The target is a bacterial SRPBCC family protein, possibly a single domain of it.

Target sequence: MFAIGFKKKLEASYSIGEKVYKGRVNQHQALIKKEPEEVCRILVDPEQIKRWCPVEQISVEIVTPGEFRVGTRSHFRLNFRIQPEWDSEVIHLERNRQIISEFLNGIFEGGIEIWDLKRVEFGTEVTHTLVYQIKRMIYRIGWFLLGGEKKHNELTELALLRLKSLLEGTSS

Starting nanobody, numbered sequentially along the chain: QVQLVESGGGLVRTGGSLRLSCAASGSNFRISSMKWYRQAPGLQREWIATIYSSRVKMYASSVEGRFTGSRENEETVYLYLNNLEPEDTAVYYCEVYDADSGRTYWGQGTQVTVSS

Predicted complex (target, then binder):
């Protein structure tokens, strides 16, 4: 049984060092029956992203060469009729526990993406969190008219399902 | 076994301040995060803060700017409550996650009462 987690719309504030990130919170969880070290290894591996990211709908590439670290950048592109692109940069890394990236541009500019890996009795509880405000009017209009939140939820849920299947060795 | 004890609650007037603490004790565990919740009479328990580390902290919008979490050490987390209002009256609970065991523990709670 797949455990694709609860989503709740909240407003929250993250304090990371001296910076504060505020906004709406979009959150998804999955239970993966593998250790956090195994999950993290797959999350940060540029060669593995295509195996769990739903590339037919969103392309994700880790573009900074070398070891995954604070400052590592990734490039994103949606593969819809309009193909928006954006970049992120890792701003906090606690290996095997927490990865936080800031969106440098695009629809969620100034927001953050958080991967939390929590060891639990039967594996790892993986939580993906988006903290965002859509500041640019054209992006707000597109988000509203095109059902952006629903599409984001669908992509995130699919990515988590594929990540679970990849790590647990099951066909999705 | 891990034991959690919240303390620092009490009666305070509107505008006052309190410091809550959550202390964990027991053998062979390492705390990776602590969360604070509160429950007012007749209401559901409400998440208010998560303290991941000295560097990374998360707050519900209802308490942002007024409540500040800090981590004293591997076993103790504080929650500073400032500018308290009667609506902050509740039992405050800490929840601790132990990364070594993968288990979550709850304290018994500490009462905060804010008078007009």
């Amino acid at each position: 049984m797949f455990a694709i987690g609860f989503k709740k719309k909240l407003e929250a504030s993250y304090s990371i060092g001296e910076k504060v990130y505020k906004g709406r919170v979009n959150q998804h969880q999955a239970l993966i029956k593998k250790e956090p070290e195994e999950v993290c290894r797959i999350l940060v591996d540029p060669e593995q992203i295509k195996r769990w990211c739903p590339v037919e709908q969103i392309s994700v590439e880790i573009v900074t060469p070398g070891e995954f670290r604070v400052g590592t950048r990734s490039h994103f592109r949606l593969n819809f009729r309009i193909q928006p692109e954006w970049d992120s940069e890792v701003i906090h890394l606690e290996r095997n526990r927490q990865i936080i990236s800031e969106f440098l541009n695009g629809i969620f500019e100034g927001g953050i993406e958080i991967w939390d890996l929590k060891r639990v009795e039967f594996g790892t509880e993986v939580t993906h969190t988006l903290v965002y405000q859509i500041k640019r009017m054209i992006y707000r209009i597109g988000w509203f008219l095109l059902g952006g939140e629903k599409k984001h939820n669908e992509l995130t849920e699919l990515a988590l399902l594929r990540l679970k299947s990849l790590l647990e060795g099951t066909s999705s | 076994q891990v034991q959690l004890v919240e303390s620092g609650g009490g009666l305070v007037r509107t505008g006052g301040s309190l410091r809550l603490s959550c202390a964990a004790s027991g053998s062979n565990f390492r705390i990776s995060s602590m969360k604070w919740y509160r429950q007012a009479p007749g209401l559901q328990r409400e998440w208010i803060a998560t303290i991941y580390s000295s560097r990374v902290k998360m707050y519900a919008s209802s308490v942002e700017g007024r409540f500040t979490g800090s981590r004293e050490n591997e076993e103790t987390v504080y929650l500073y409550l400032n500018n308290l209002e009667p609506e902050d009256t509740a039992v405050y609970y800490c929840e601790v996650y132990d990364a070594d065991s993968g288990r979550t523990y709850w304290g018994q709670g500490t009462q905060v009462t804010v008078s007009s």

All structures and effects described here are computed, from predictions assessed at the binding interface, and none is measured.

The binder's Ser32, in CDR1, hydrogen-bonds through its backbone to target Arg97. In CDR2, Arg55 lies against target Ile16 and Gly17, bonding backbone to backbone with the glycine, while Val56 nestles against Ile16, His92 and Ile100. How does a variant with S32R, R55Q and V56A compare with the starting design?

It probably falls far short, and no reliable binding pose emerges. Alanine may underfill a largely hydrophobic patch, and the new arginine may repel target Arg97, but their effects cannot be separated.

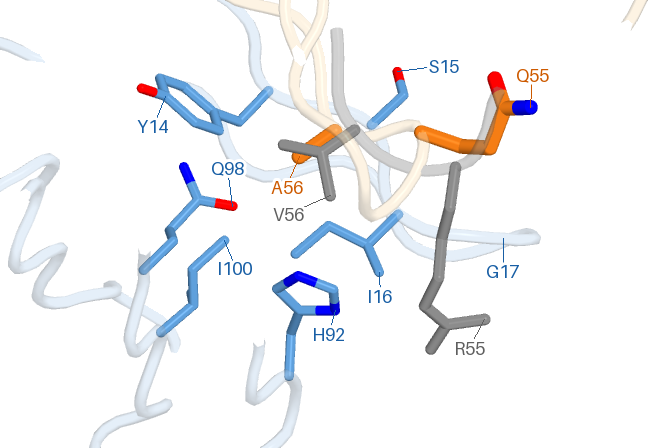
V56A and R55Q near target Ile16, Gly17, His92 and Ile100, with old side chains gray, new ones orange and target residues blue. In every panel, a dashed line is a polar contact in that particular model; some don't hold up in repeat predictions, and the text doesn't count them.

The starting design remains the current lead. Its Tyr52, in CDR2, rests against target Gln98. What is the binding outcome of Y52N?

A large predicted reduction, with the nanobody's placement left uncertain. Asparagine is smaller and more polar, so it probably cannot cover the surface that the ring does.

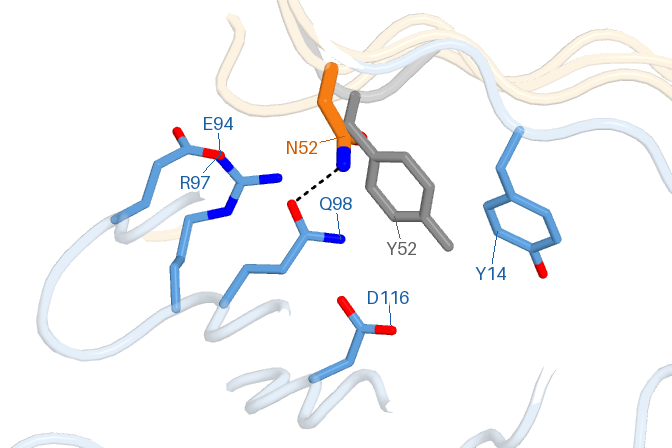
Y52N beside target Tyr14, Arg97 and Gln98.

Binder Ser54, also in CDR2, has no consistent contact with the target. What is the verdict on S54K?

Neutral: predicted binding is about the same, and the lead stays. Lysine finds no steady partner either, which suggests that its length and charge are accommodated away from the interface.

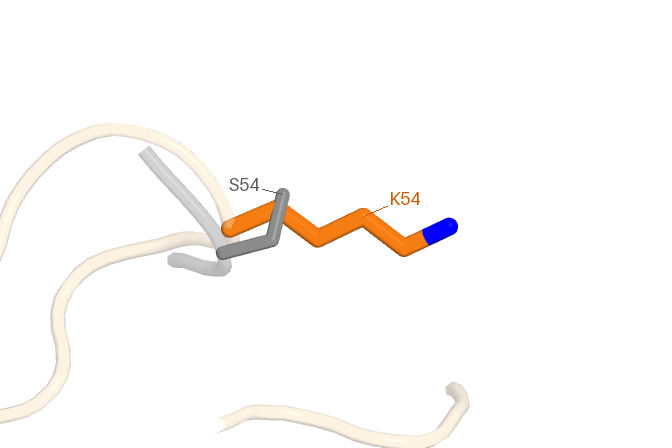
S54K, with no target residue near enough to draw.

The binder's Met58, in CDR2, lies against target Ala12 and Tyr14. Does M58Q tend to improve binding or spoil it?

It is predicted to spoil it badly, leaving no dependable pose. Glutamine is similar in length, so polarity is the likely problem. An amide gives up water to be buried, and this nonpolar surface offers little in return.

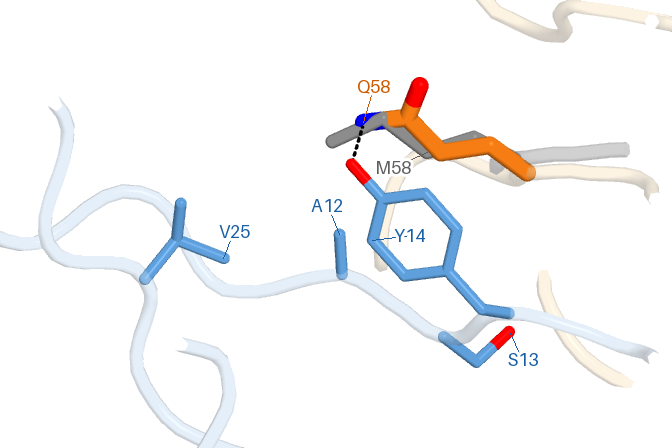
M58Q among target Ala12, Tyr14 and Val25.

Binder Tyr59, in CDR2, bonds backbone to backbone with Ser13 on a target strand, while Asp100 in CDR3 has no regular partner. How does Y59P with D100W compare with the current lead?

It probably performs far worse, and its placement is unresolved. Proline lacks a backbone NH and fits strand pairing poorly, making it a plausible cause, though the bulky tryptophan could also contribute.

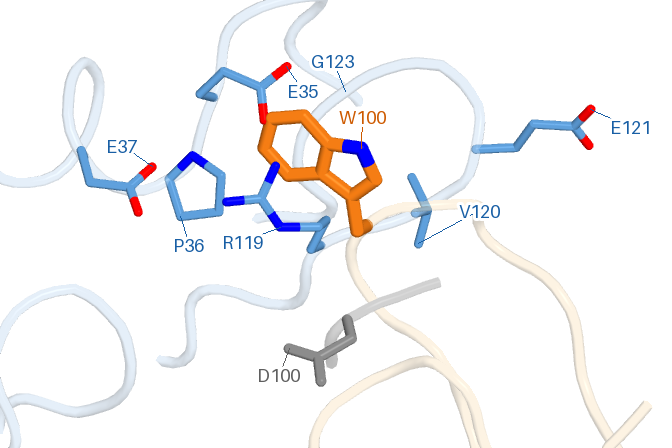
D100W near target Arg119, Val120 and Glu121, with the variant superimposed on the earlier design's pose.

Binder Val56 sits against target Ile16, His92 and Ile100. What is the outcome of V56N alone?

A steep drop in predicted binding, with no convincing pose. Asparagine is close to valine in size, so the two target isoleucines seem to need a nonpolar neighbour. Valine's branched shape may also favor an extended backbone here.

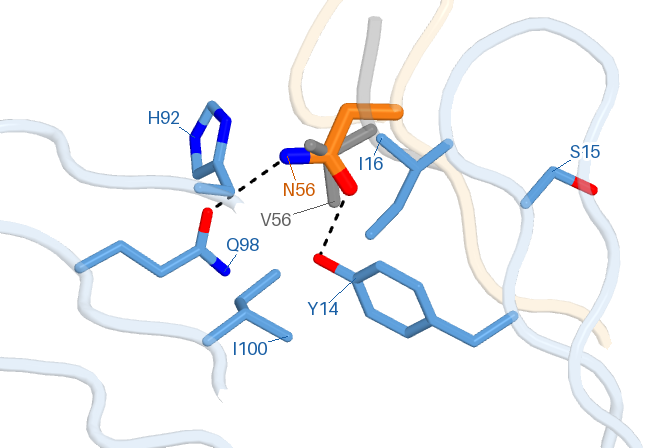
V56N facing target Ile16, His92 and Ile100.

In CDR3, Tyr97 leans on target Lys118 and Arg119 and hydrogen-bonds to the Arg119 backbone. Binder Ala99 bonds to Arg119 through its own backbone, and Asp100 has no steady contact. What is the verdict on Y97F, A99P and D100L together?

Strongly unfavorable in the prediction, which settles on no trustworthy pose. Phenylalanine lacks the hydroxyl and proline the backbone NH, so the loop may lose its polar anchors. No single mutation can be blamed.

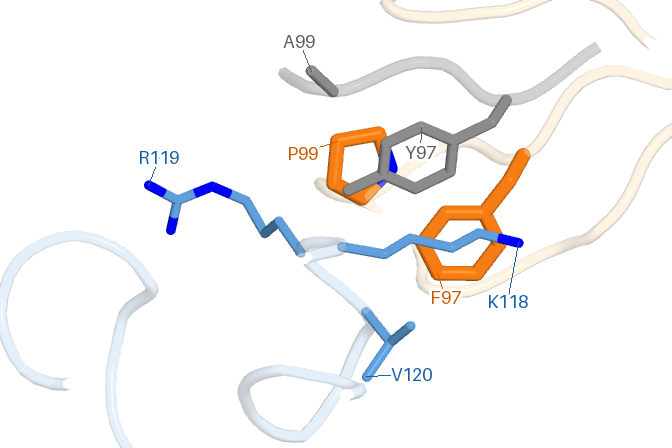
Y97F and A99P beside target Lys118, Arg119 and Val120, with the variant overlaid on the earlier design's pose.

The binder's Lys57, in CDR2, forms a main-chain hydrogen bond with the backbone of target Ser15. Does K57L help or harm?

It is predicted to do great harm, and the binding geometry becomes uncertain. The contacts do not explain this, since leucine could make the same backbone bond.

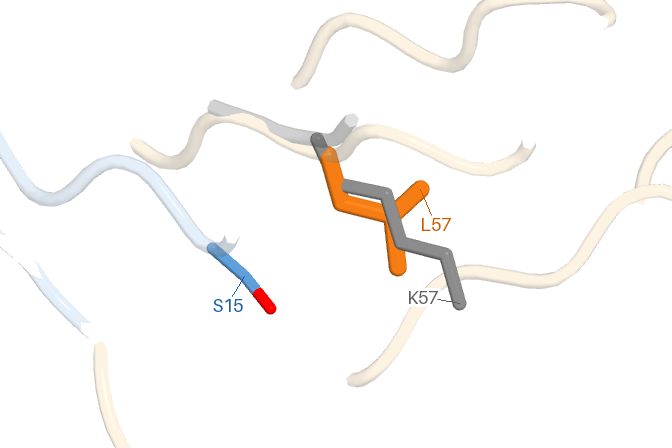
K57L next to target Ser15, with the variant placed on the earlier design's pose.

Binder Tyr59 pairs with the backbone of target Ser13. How does Y59W compare with the current lead, still the starting design?

It probably outperforms it, and becomes the new lead. Tryptophan keeps the Ser13 pairing and adds a hydrogen bond to target Ser15, plausibly through its ring NH, which may account for the gain. Elsewhere, binder Ala99 settles against target Arg119, while binder Ser61 stops resting on target Glu11.

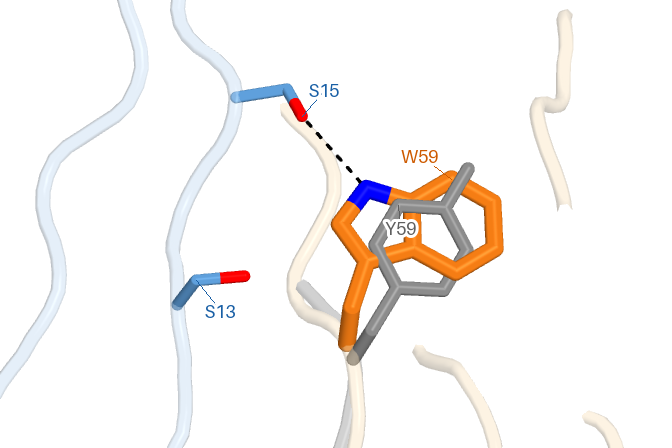
Y59W alongside target Ser13 and Ser15.

The lead's Trp59 bonds to target Ser13 and Ser15, whereas its Phe29, in CDR1, has no lasting contact. What is the outcome of F29L with W59Y?

A predicted reduction, so Trp59 stays. Tyrosine retains the Ser13 pairing but loses the Ser15 bond, and Leu29 finds no partner. In CDR3, Ala99 loses its packing against target Arg119, and Tyr97 trades contact with Val120 for a bond to the Arg119 backbone. The reversal at 59 is the likelier cause, given the earlier gain from Y59W alone.

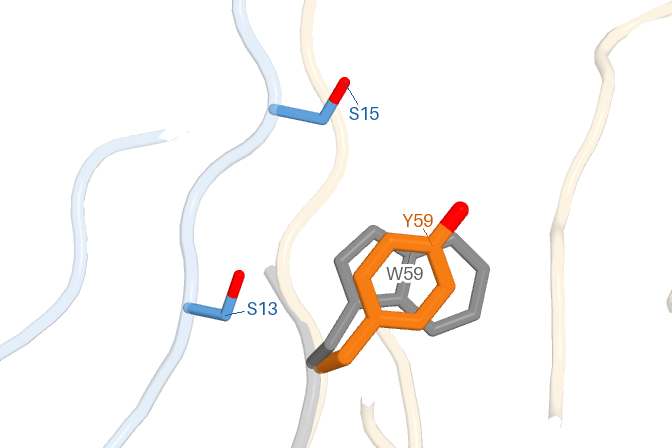
W59Y alongside target Ser13 and Ser15.

In the current lead, Arg55 touches target Ile16 and hydrogen-bonds to His92 and the backbones of Gly17 and Ile91. Binder Val56 lies against Ile16, His92 and Ile100. What is the verdict on R55Q with V56N?

Very unfavorable, with much weaker predicted binding and a shifted pose. Gln55 has no steady contact, and Asn56 bonds to target Tyr14 and Gln98 instead of meeting the isoleucines. Binder Trp47 reaches target Leu10 and Ala12, and Ser61 pairs with target Glu11, but Trp59 loses its Ser15 bond. The new contacts apparently cannot replace the old. Since V56N alone is already damaging, the share due to R55Q is unclear.

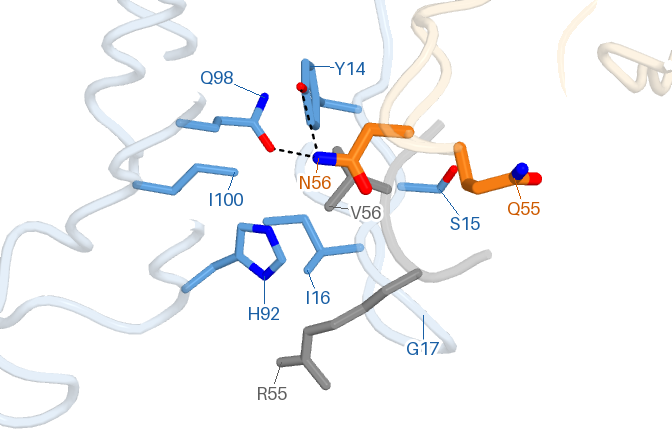
V56N and R55Q near target Tyr14, Ile16, His92, Gln98 and Ile100.

Binder Ser32 has a backbone hydrogen bond to target Arg97, while Phe29 and Ser54 lack regular contacts. Do F29L, S32Y and S54K together improve binding or spoil it?

They are predicted to improve it, and all three enter the lead. Tyr32 keeps the backbone bond, adds hydrogen bonds to target Asp116 and the Arg97 backbone, and lies against Arg97, Asp116 and Lys118. A tyrosine can cover the aliphatic stems of charged residues while its hydroxyl bonds to a carboxylate. Leu29 and Lys54 have no steady partners, so Tyr32 is the likeliest contributor, though this variant does not isolate it.

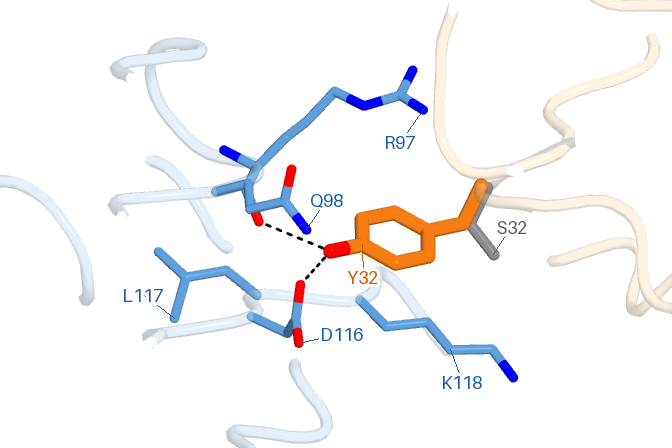
S32Y among target Arg97, Asp116 and Lys118.

The lead's Tyr32 now spans target Arg97, Asp116 and Lys118. How does Y32S compare, with Leu29 and Lys54 left in place?

It probably underperforms the lead, so tyrosine stays. Serine only grazes Arg97 and Lys118, and the hydrogen bonds disappear. This single reversal shows that Tyr32 itself contributes to predicted binding, presumably through its reach and its hydroxyl.

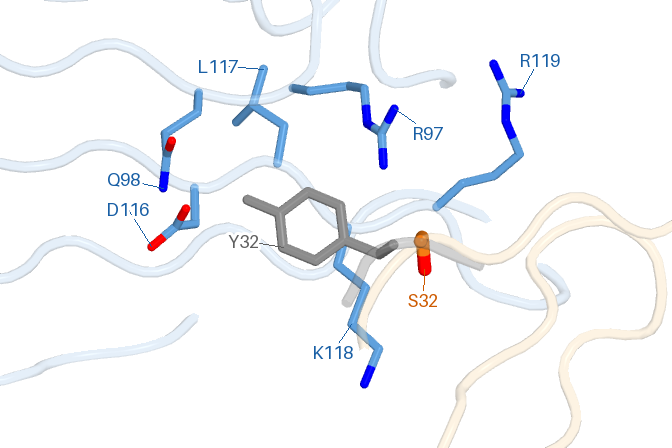
Y32S facing target Arg97, Asp116 and Lys118.

The lead's Tyr52 lightly brushes target Tyr14, Arg97, Gln98 and Asp116. Its Arg55 lies against Ile16 and His92 and bonds to Gly17, Ile91 and His92. Its Tyr97 rests on Lys118 and Val120 and bonds to the Glu121 backbone. What is the outcome of Y52K, R55H and Y97R?

A large predicted reduction, without a credible pose. Replacing the rings with positive side chains near target Arg97 and Lys118 may cause repulsion, and histidine lacks arginine's reach. Any of these could matter.

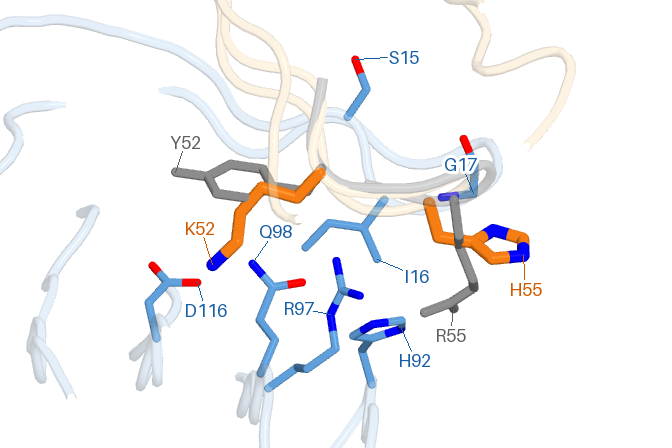
R55H and Y52K near target Ile16, His92, Arg97 and Gln98, with the variant superimposed on the earlier design's pose.

Neither Ser33 in the binder's CDR1 nor Asp100 in its CDR3 contacts the target consistently. What is the verdict on S33D with D100S?

Favorable: predicted binding improves, and both mutations are kept. Asp33 makes only glancing contact with target Lys118, and Ser100 has no steady partner. Elsewhere, binder Tyr32 gains contact with target Leu117, Tyr52 with Tyr14, and Met58 with Val25. A negative charge near Lys118 may help the surfaces settle together, but the contacts explain this only partly and neither mutation is tested alone.

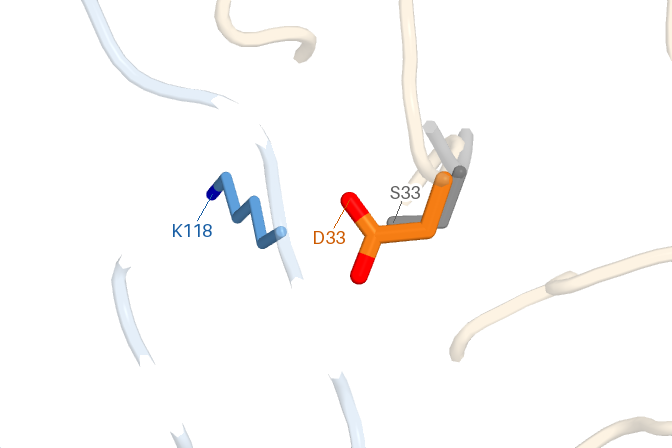
S33D near target Lys118.

This variant is the best overall. It carries F29L, S32Y, S33D, S54K, Y59W and D100S, has a confidently modelled interface, and is predicted to bind far better than the starting design.

Final sequence: QVQLVESGGGLVRTGGSLRLSCAASGSNLRIYDMKWYRQAPGLQREWIATIYSKRVKMWASSVEGRFTGSRENEETVYLYLNNLEPEDTAVYYCEVYDASSGRTYWGQGTQVTVSS

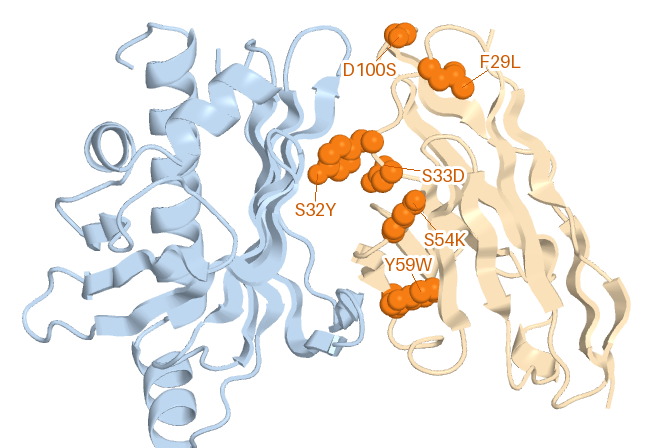
The final complex, with the target pale blue, the binder pale orange and side chains that differ from the start as orange spheres.

The predictions favor a binder whose CDR2 pairs with the target backbone at Ser13, Ser15 and Gly17, through binder positions 59, 57 and 55. Beside that pairing they favor nonpolar side chains: valine at 56 against target Ile16, His92 and Ile100, and methionine at 58 against Tyr14 and Val25. Tryptophan at 59 adds a bond to target Ser15. Tyrosine at 52 and lysine at 57 are worth keeping, as, less certainly, is arginine at 55, which is only ever changed alongside other residues.

Around target Arg97 and Asp116 to Val120, the predictions favor aromatic rings that can also hydrogen-bond, most clearly tyrosine at binder position 32 and tentatively at 97. Binder Glu64 and Glu74 form salt bridges with target Lys22 and Arg97, though neither is tested, and position 54 tolerates lysine.

They disfavor polar amides at binder positions 52, 56 and 58, leucine at 57, and a small side chain at 32. Combined mutations also suggest avoiding proline at 59 or 99 and extra positive charge facing target Arg97, Lys118 and Arg119, which already have binder Arg71, Lys35 and Arg30 close by.